The target was the DUF1059 domain-containing protein from Imtechella halotolerans.

Target sequence: MGETKKPNIMGKMLLCRDLGFDCDGIIHAKTENEIIRIASEHAAEIHEVEELTSTMIAKIKSAIREEG

Starting binder, a minibinder of 84 residues: SLYNYGPFSEKERDIIFDIAEEFLGPDYSIIVNEKSKKTGNPLMLFYSPDGKYKLIFEKDKKTKRIKLTIKDENGETREYYLPN

In silico complex, binder last:
Amino acid sequence: MGETKKPNIMGKMLLCRDLGFDCDGIIHAKTENEIIRIASEHAAEIHEVEELTSTMIAKIKSAIREEG
Amino acid sequence: SLYNYGPFSEKERDIIFDIAEEFLGPDYSIIVNEKSKKTGNPLMLFYSPDGKYKLIFEKDKKTKRIKLTIKDENGETREYYLPN
Repeated sequence: MGETKKPNIMGKMLLCRDLGFDCDGIIHAKTENEIIRIASEHAAEIHEVEELTSTMIAKIKSAIREEG
Repeated sequence: SLYNYGPFSEKERDIIFDIAEEFLGPDYSIIVNEKSKKTGNPLMLFYSPDGKYKLIFEKDKKTKRIKLTIKDENGETREYYLPN
């Protein structure tokens, strides 16, 4: 098994499915704020959710996994 | 592996990650295992740390060509095709 190039594995991860979306997307980022920003863009672009509610943001914070 | 790259080959993934690091530096964020709602084509998305730049790799499931779309901080886009 050769070396695999991985995105920032010492950061944080969020499964799109944990937000209730029916998709297999996986978000990797260094910080919680980056995860929230990317999840917001992803929700708007892919899942037709224009803004994340405070309830969804709380759900994101609780679903974020630490990598490493 | 944590990343299921099924539709993207190992060679394609190596090129994609090299391009992303060159354009965004090492601290980018990524979405993997995603598909375009419009076309159903597989996607890999990369975001600069400041949120101003985005790279979108989309593999056309019919032609097997990979298109890179780069969105800059002004909202302007540029498109490139990766070599086969």

All structures and outcomes reported here were computed, not measured, and the binding effects, being model predictions, may not match what experiments would show.

The first mutant carried p.Tyr3Ile, in the loop at the start of the binder. In the starting design, Tyr3 packed against target Lys6, while its neighbor Leu2 packed against target His28. Binding-wise, the p.Tyr3Ile variant was predicted to be unchanged, so the starting design remained the running best. Ile3 turned to target His28, and Leu2 gave up its own contact there. One nonpolar side chain had probably taken over from another, leaving little net difference.

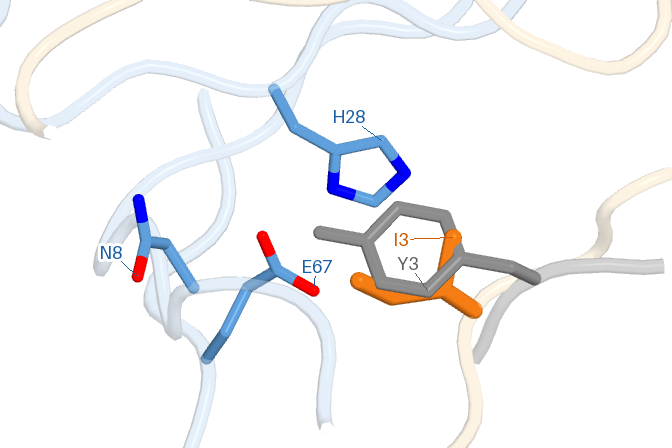
Close-up of p.Tyr3Ile with the old binder laid onto the new pose, showing the old side chain in gray, the new one in orange, and target residues Asn8, His28 and Glu67 in blue. These views use one predicted model apiece and draw its polar contacts as dashes; the discussion ignores those that don't recur across predictions.

The second mutant carried p.Ile31Pro, in the binder's first strand. Ile31 packed against target Ile27, Ile38 and His42, spanning a target strand and a helix. The prediction was that p.Ile31Pro weakens binding, and by a large margin; the starting design was retained. The model could not place the mutant on the target with confidence, so no new contacts can be described. A likely reason is that proline, which has no backbone N–H and fits poorly within strands, disturbed the strand that carries much of the interface.

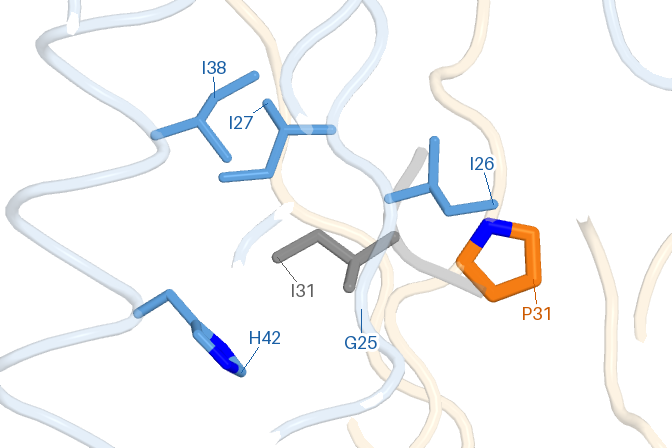
Close-up of p.Ile31Pro with target residues Gly25, Ile26, Ile27, Ile38 and His42.

The next mutation, p.Leu2Met, returned to the binder's first loop, where Leu2 packed against target His28. The modelled affinity showed probably no real difference, and the running best did not change. Met2 held no lasting contact with the target, although binder Tyr28 gained packing against target Met10. Leucine and methionine are both nonpolar and similar in size, which may be why the swap mattered so little.

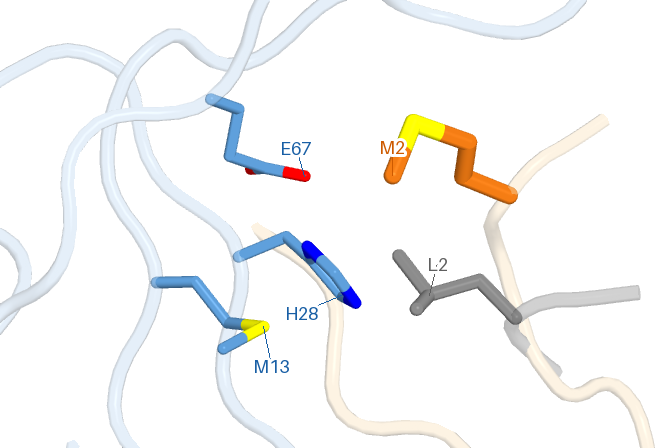
Close-up of p.Leu2Met with target residues Met13, His28 and Glu67.

The p.Ile31Leu mutant revisited the central strand position, again starting from Ile31 and its packing against target Ile27, Ile38 and His42. Its predicted affinity was flagged as up, a plain improvement, and p.Ile31Leu was carried forward into the running best. Leu31 packed against target Gly25, Ile26 and His42, while binder Lys37 lost its packing against target Ile46. Leucine keeps the nonpolar character of isoleucine but branches differently, and that shape probably suited this pocket better.

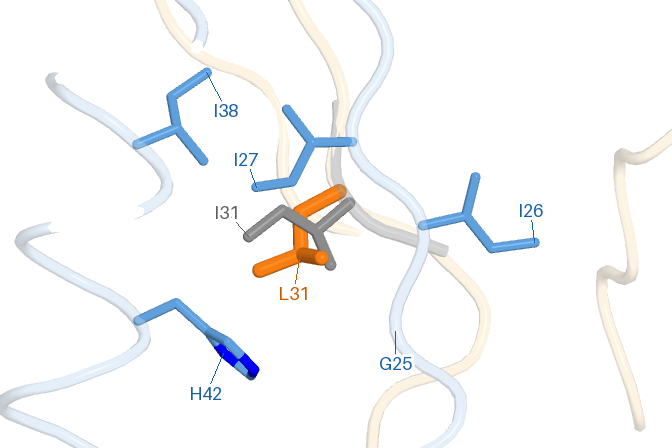
Close-up of p.Ile31Leu with target residues Gly25, Ile26, Ile27, Ile38 and His42.

The p.Glu21Leu mutation lay in the binder's first helix, at a residue with no lasting target contact. The variant was predicted to engage the target as strongly as the running best did, and it was not adopted. Leu21 also made no lasting contact. Binder Phe17, on the same helix, gained packing against target Pro7, but this brought no predicted benefit. The position probably lies too far from the interface for its side chain to matter much.

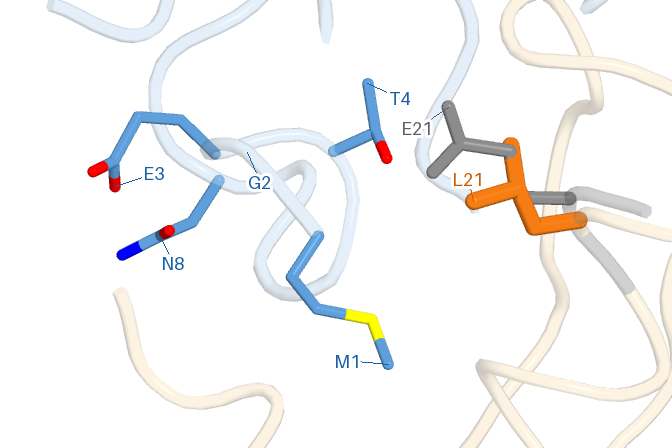
Close-up of p.Glu21Leu with target residues Met1, Gly2, Glu3, Thr4 and Asn8.

The p.Asp50Val mutation replaced a loop residue that made only slight contact with target Arg37. Against the running best, the variant tied on predicted affinity, and the running best stood. Val50 had no lasting contact. The hydrogen bond to target Arg37 passed from the backbone of binder Pro49 to that of binder Ser48, so one backbone contact replaced another, consistent with the flat result.

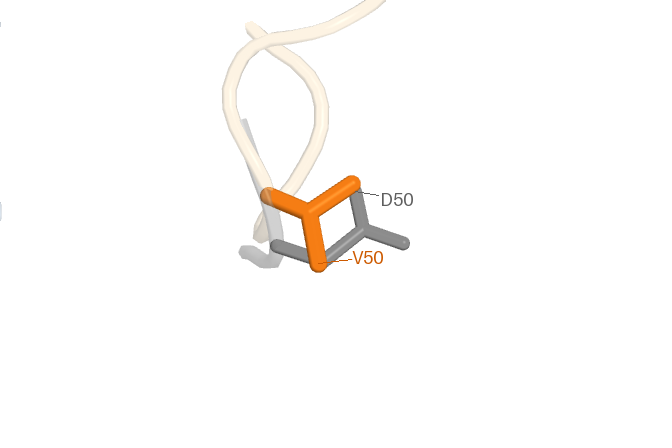
Close-up of p.Asp50Val, where no target residue was close enough to be drawn.

In the p.Lys35Ile mutant, the change fell in the loop after the first strand, where Lys35 lightly touched target Ile46. Binding-wise, the variant was predicted to be unchanged, and it was not carried forward. Ile35 made the same light contact. Elsewhere, binder Phe17 packed against target Pro7 and binder Lys37 against target Ile46. Those additions did not register as a gain, and the contacts do not explain why.

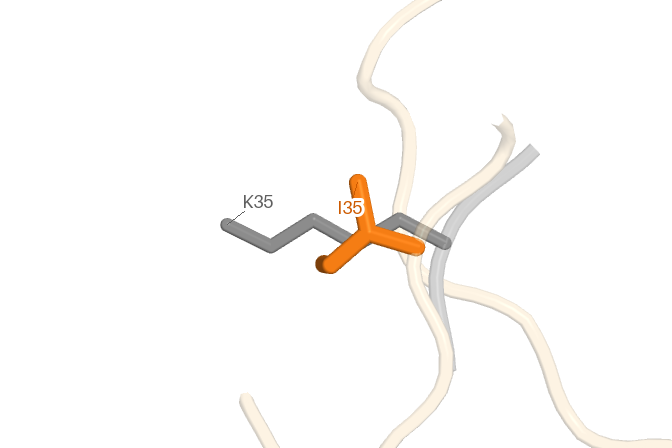
Close-up of p.Lys35Ile, where no target residue was close enough to be drawn.

The p.Glu21Lys mutation reversed the charge at the helix position examined earlier, where Glu21 had no lasting contact. It was predicted to leave binding unchanged, and the running best kept Glu21. Lys21 did not reach the target in any lasting way either, though the side chain of binder Lys37 gained a hydrogen bond to the backbone of target Ile46. Neither a nonpolar nor a positively charged residue had shifted the prediction at this site, which again suggests that it sits outside the working interface.

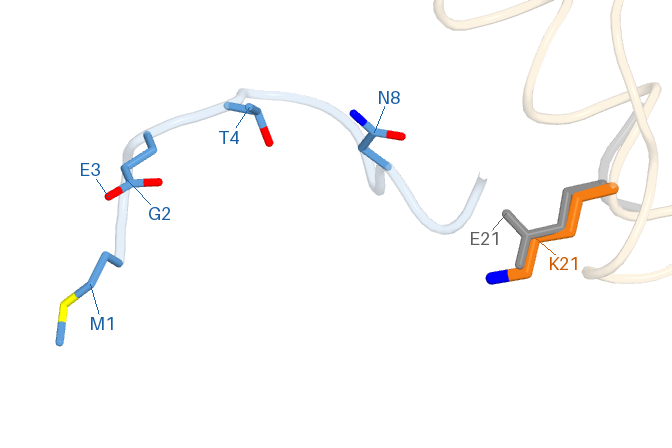
Close-up of p.Glu21Lys with target residues Met1, Gly2, Glu3, Thr4 and Asn8.

The p.Ile30Met mutant changed the residue next to Leu31 in the first strand. Ile30 packed against target His28 and shared a backbone-to-backbone hydrogen bond with it. The model indicated probably a gain in affinity, and p.Ile30Met joined p.Ile31Leu in the running best. Met30 preserved both contacts with His28, and binder Lys37 again packed against target Ile46. The longer, more flexible methionine may have covered the target surface better, although the contacts at the site itself looked the same.

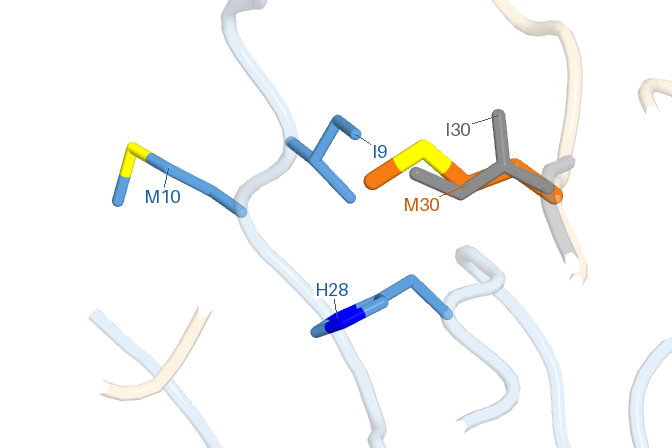
Close-up of p.Ile30Met with target residues Ile9, Met10 and His28.

The p.Asn4Glu mutation was in the first loop, where Asn4 lightly touched target Ile26. Its predicted affinity was flagged as flat, and the mutation was left out of the running best. This was despite visible new contacts: Glu4 packed against target Ile26 and His28, and its side chain hydrogen-bonded to His28. The cost of drawing a charged side chain out of water may have offset what the hydrogen bond returned.

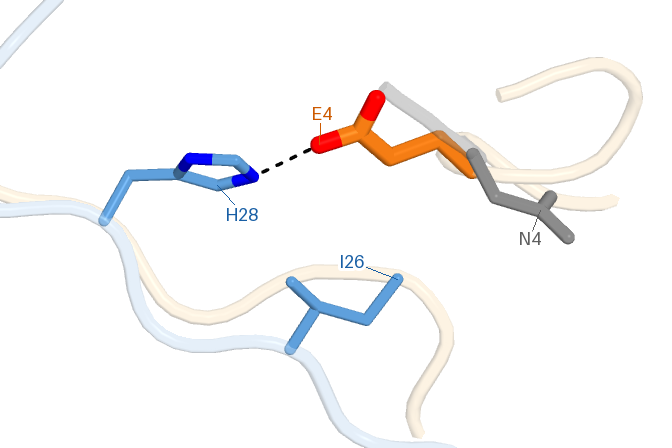
Close-up of p.Asn4Glu with target residues Ile26 and His28.

The p.Glu34Val mutation followed the first strand, where Glu34 packed against target His42 and formed a hydrogen bond with it. The variant was predicted to engage the target more strongly than the running best did, and it became the new running best. Val34 kept the packing against His42 without the hydrogen bond. Binder Leu31 exchanged its packing against target Ile26 for packing against target Ile38, and binder Asn33 lost its side-chain hydrogen bond to the backbone of target Asp24 and its packing against Ile26. The gain came despite these losses, perhaps because a small nonpolar side chain was easier to bury here than a charged one.

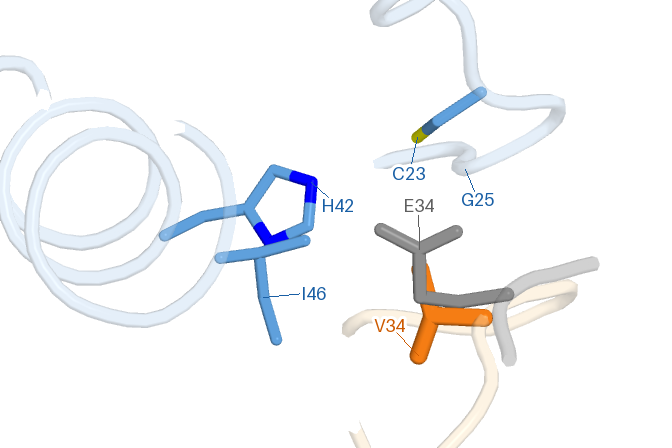
Close-up of p.Glu34Val with target residues Cys23, Gly25, His42 and Ile46.

The p.Ser48Glu mutation lay in the loop after the second strand, where Ser48 lightly touched target Glu34 and Arg37. Against the running best, the variant tied on predicted affinity and was set aside. The backbone of Glu48 hydrogen-bonded to target Arg37, and binder Ser29 gained a hydrogen bond to target Glu34. No salt bridge to Arg37 appeared, so the added negative charge apparently went largely unused.

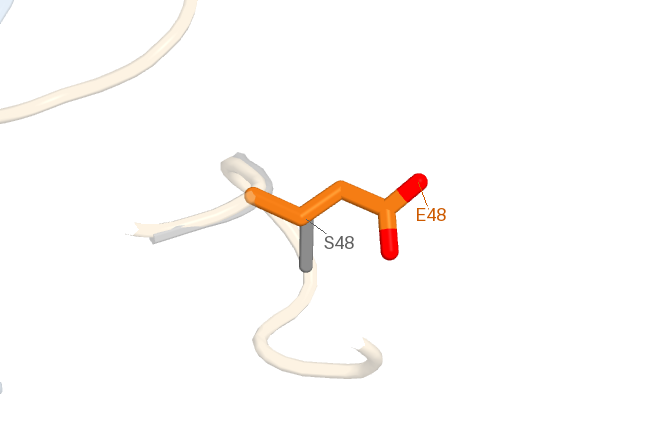
Close-up of p.Ser48Glu, where no target residue was close enough to be drawn.

In the p.Asn33Phe mutant, the altered residue sat just past the end of the first strand. Asn33 packed against target Asp24 and shared a backbone-to-backbone hydrogen bond with target Gly25. Binding-wise, the variant was predicted to be unchanged, and Asn33 was retained. Phe33 packed against target Asp24 and Ile26, but the hydrogen bond with Gly25 was no longer seen. The extra packing of the large aromatic ring may have compensated for that loss.

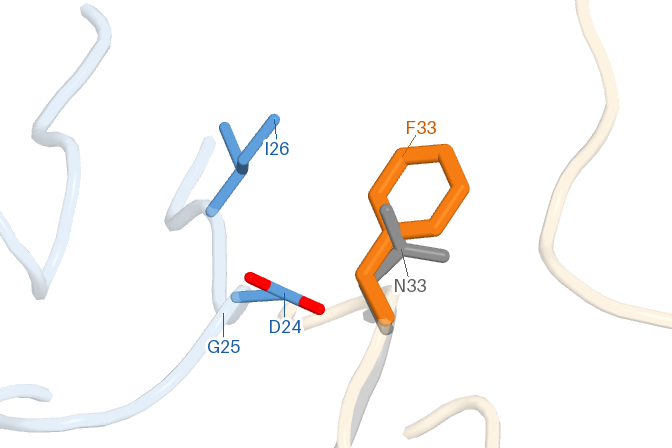
Close-up of p.Asn33Phe with target residues Asp24, Gly25 and Ile26.

The p.Glu10Gln mutation removed a negative charge from the first helix, at a residue with no lasting target contact. It was predicted to leave binding unchanged, and the running best was not updated. Gln10 only brushed target Lys5. With so little contact before or after, a small effect was unsurprising.

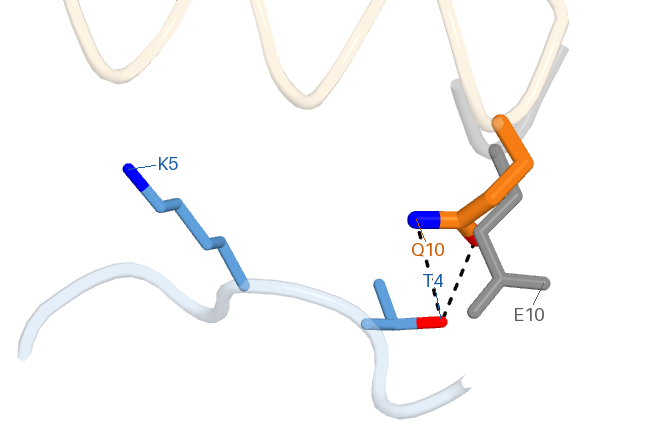
Close-up of p.Glu10Gln with target residues Thr4 and Lys5.

The p.Met30Tyr mutant returned to the strand position held by Met30, which packed against target His28 and shared a backbone-to-backbone hydrogen bond with it. The model again indicated probably a gain in affinity, and Tyr30 replaced Met30 in the running best. Tyr30 kept both His28 contacts, added packing against target Asn8 and Met10, and made a side-chain hydrogen bond to the backbone of Asn8. Nearby, binder Tyr28 hydrogen-bonded to Asn8, binder Ser29 hydrogen-bonded to target Glu34, and binder Phe17 moved its packing from target Pro7 to Asn8. Tyrosine probably helped by pairing a broad aromatic ring with a polar hydroxyl.

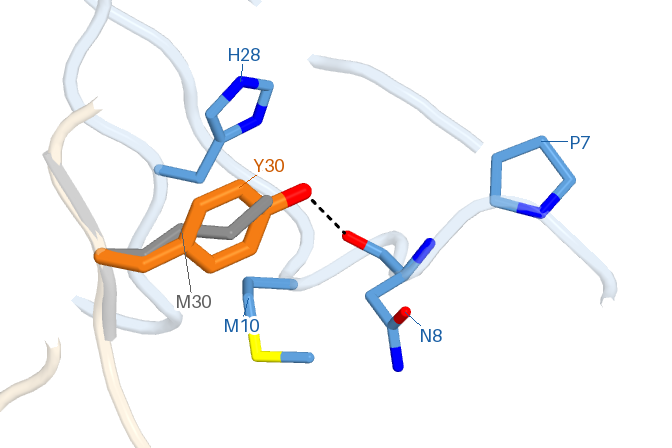
Close-up of p.Met30Tyr with target residues Pro7, Asn8, Met10 and His28.

The p.Asn33Ile mutation tested a second nonpolar residue at position 33, where Asn33 still packed against target Asp24 and paired through its backbone with target Gly25. Its predicted affinity was flagged as down, a plain loss, and Asn33 stayed. The binder shifted on the target, and Ile33 only grazed target Asp24, Gly25 and His42. Binder Leu31 gained packing against target Ile26 and Ile27, and the backbone of binder Val34 hydrogen-bonded to Asp24. In exchange, Phe17 and Tyr28 lost their contacts with target Asn8, and binder Asp27 its packing against target Lys30. Unlike phenylalanine, isoleucine did not pack firmly here, which may be why the lost Gly25 pairing went uncompensated.

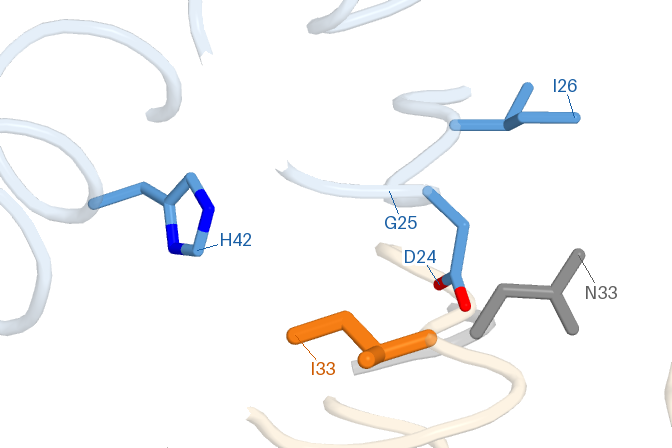
Close-up of p.Asn33Ile with target residues Asp24, Gly25, Ile26 and His42.

The p.Leu2Pro mutation was again in the first loop, where Leu2 now made only light contact with target Met13, Leu15 and Ile26. The variant was predicted to engage the target as strongly as the running best did, and it was not adopted. Pro2 packed against Met13, and its backbone hydrogen-bonded to target His28. Proline was probably tolerated because this residue lies in a loop, not a strand.

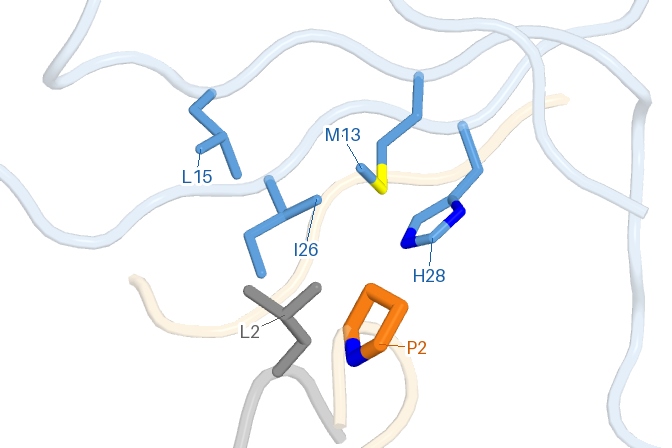
Close-up of p.Leu2Pro with target residues Met13, Leu15, Ile26 and His28.

The p.Val32Gln mutation was in the first strand, where Val32 shared a backbone-to-backbone hydrogen bond with target Ile26. Against the running best, the variant tied on predicted affinity, and Val32 was kept. Gln32 preserved that bond, packed against target Ile26 and His28, and added a side-chain hydrogen bond to His28. Meanwhile, binder Leu31 lost its packing against target Ile38, and binder Tyr47 its hydrogen bond to target Glu41. Those losses may have canceled the local gains.

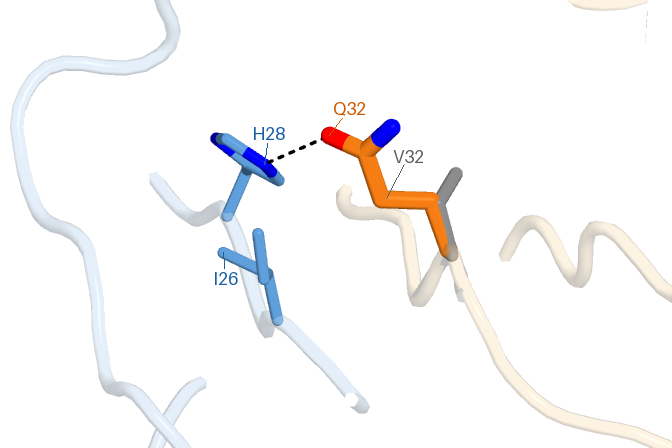
Close-up of p.Val32Gln with target residues Ile26 and His28.

The overall best was therefore the design carrying p.Ile30Tyr, p.Ile31Leu and p.Glu34Val, predicted to bind far better than the starting design.

Final binder: SLYNYGPFSEKERDIIFDIAEEFLGPDYSYLVNVKSKKTGNPLMLFYSPDGKYKLIFEKDKKTKRIKLTIKDENGETREYYLPN

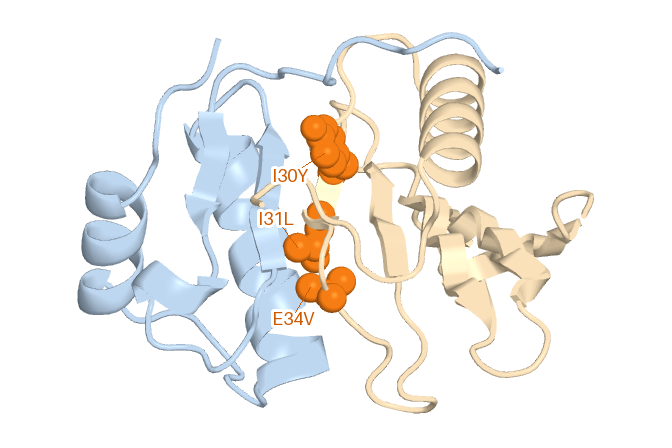
The whole final complex, with the target in pale blue, the binder in pale orange, and the side chains that differ from the starting design as orange spheres.

Taken together, the predictions favored a binder whose first strand runs along target residues Gly25 to Ala29 while its side chains reach the neighboring helix and loop. Position 30 carried much of the improvement: methionine was favored over isoleucine, and tyrosine over methionine, pointing to a long or broad side chain that covers His28 and, with a polar tip, also engages Asn8. Position 31 needed a nonpolar side chain facing Gly25, Ile38 and His42. Leucine was favored over isoleucine, and proline is best avoided there. At position 34, valine was favored over glutamate, although its packing was not among the lasting contacts of the final model, so the reason remains uncertain.

Position 33 called for care. Asparagine kept the backbone pairing with Gly25; phenylalanine was tolerated, but isoleucine was not, so nonpolar character alone was no guide. At position 32, the backbone bond to Ile26 persisted with either valine or glutamine, and the added polar contact brought no predicted gain. Positions 2, 3 and 4 accepted the changes tried, as did 10, 21, 35, 48 and 50 around the edges, so these appear to be poor places to seek affinity through similar swaps.

Charge complementarity also featured in the final model, where binder Asp27 paired with target Lys30, binder Lys37 with target Glu48, and binder Lys54 with target Glu41 and Glu45. None of these three was mutated, so keeping them is a reasonable precaution, not a tested lesson. More broadly, new contacts alone did not ensure a better prediction: several mutants gained hydrogen bonds or packing and stayed level. The predictions favored improving the central strand while preserving its backbone pairing and the contacts around it.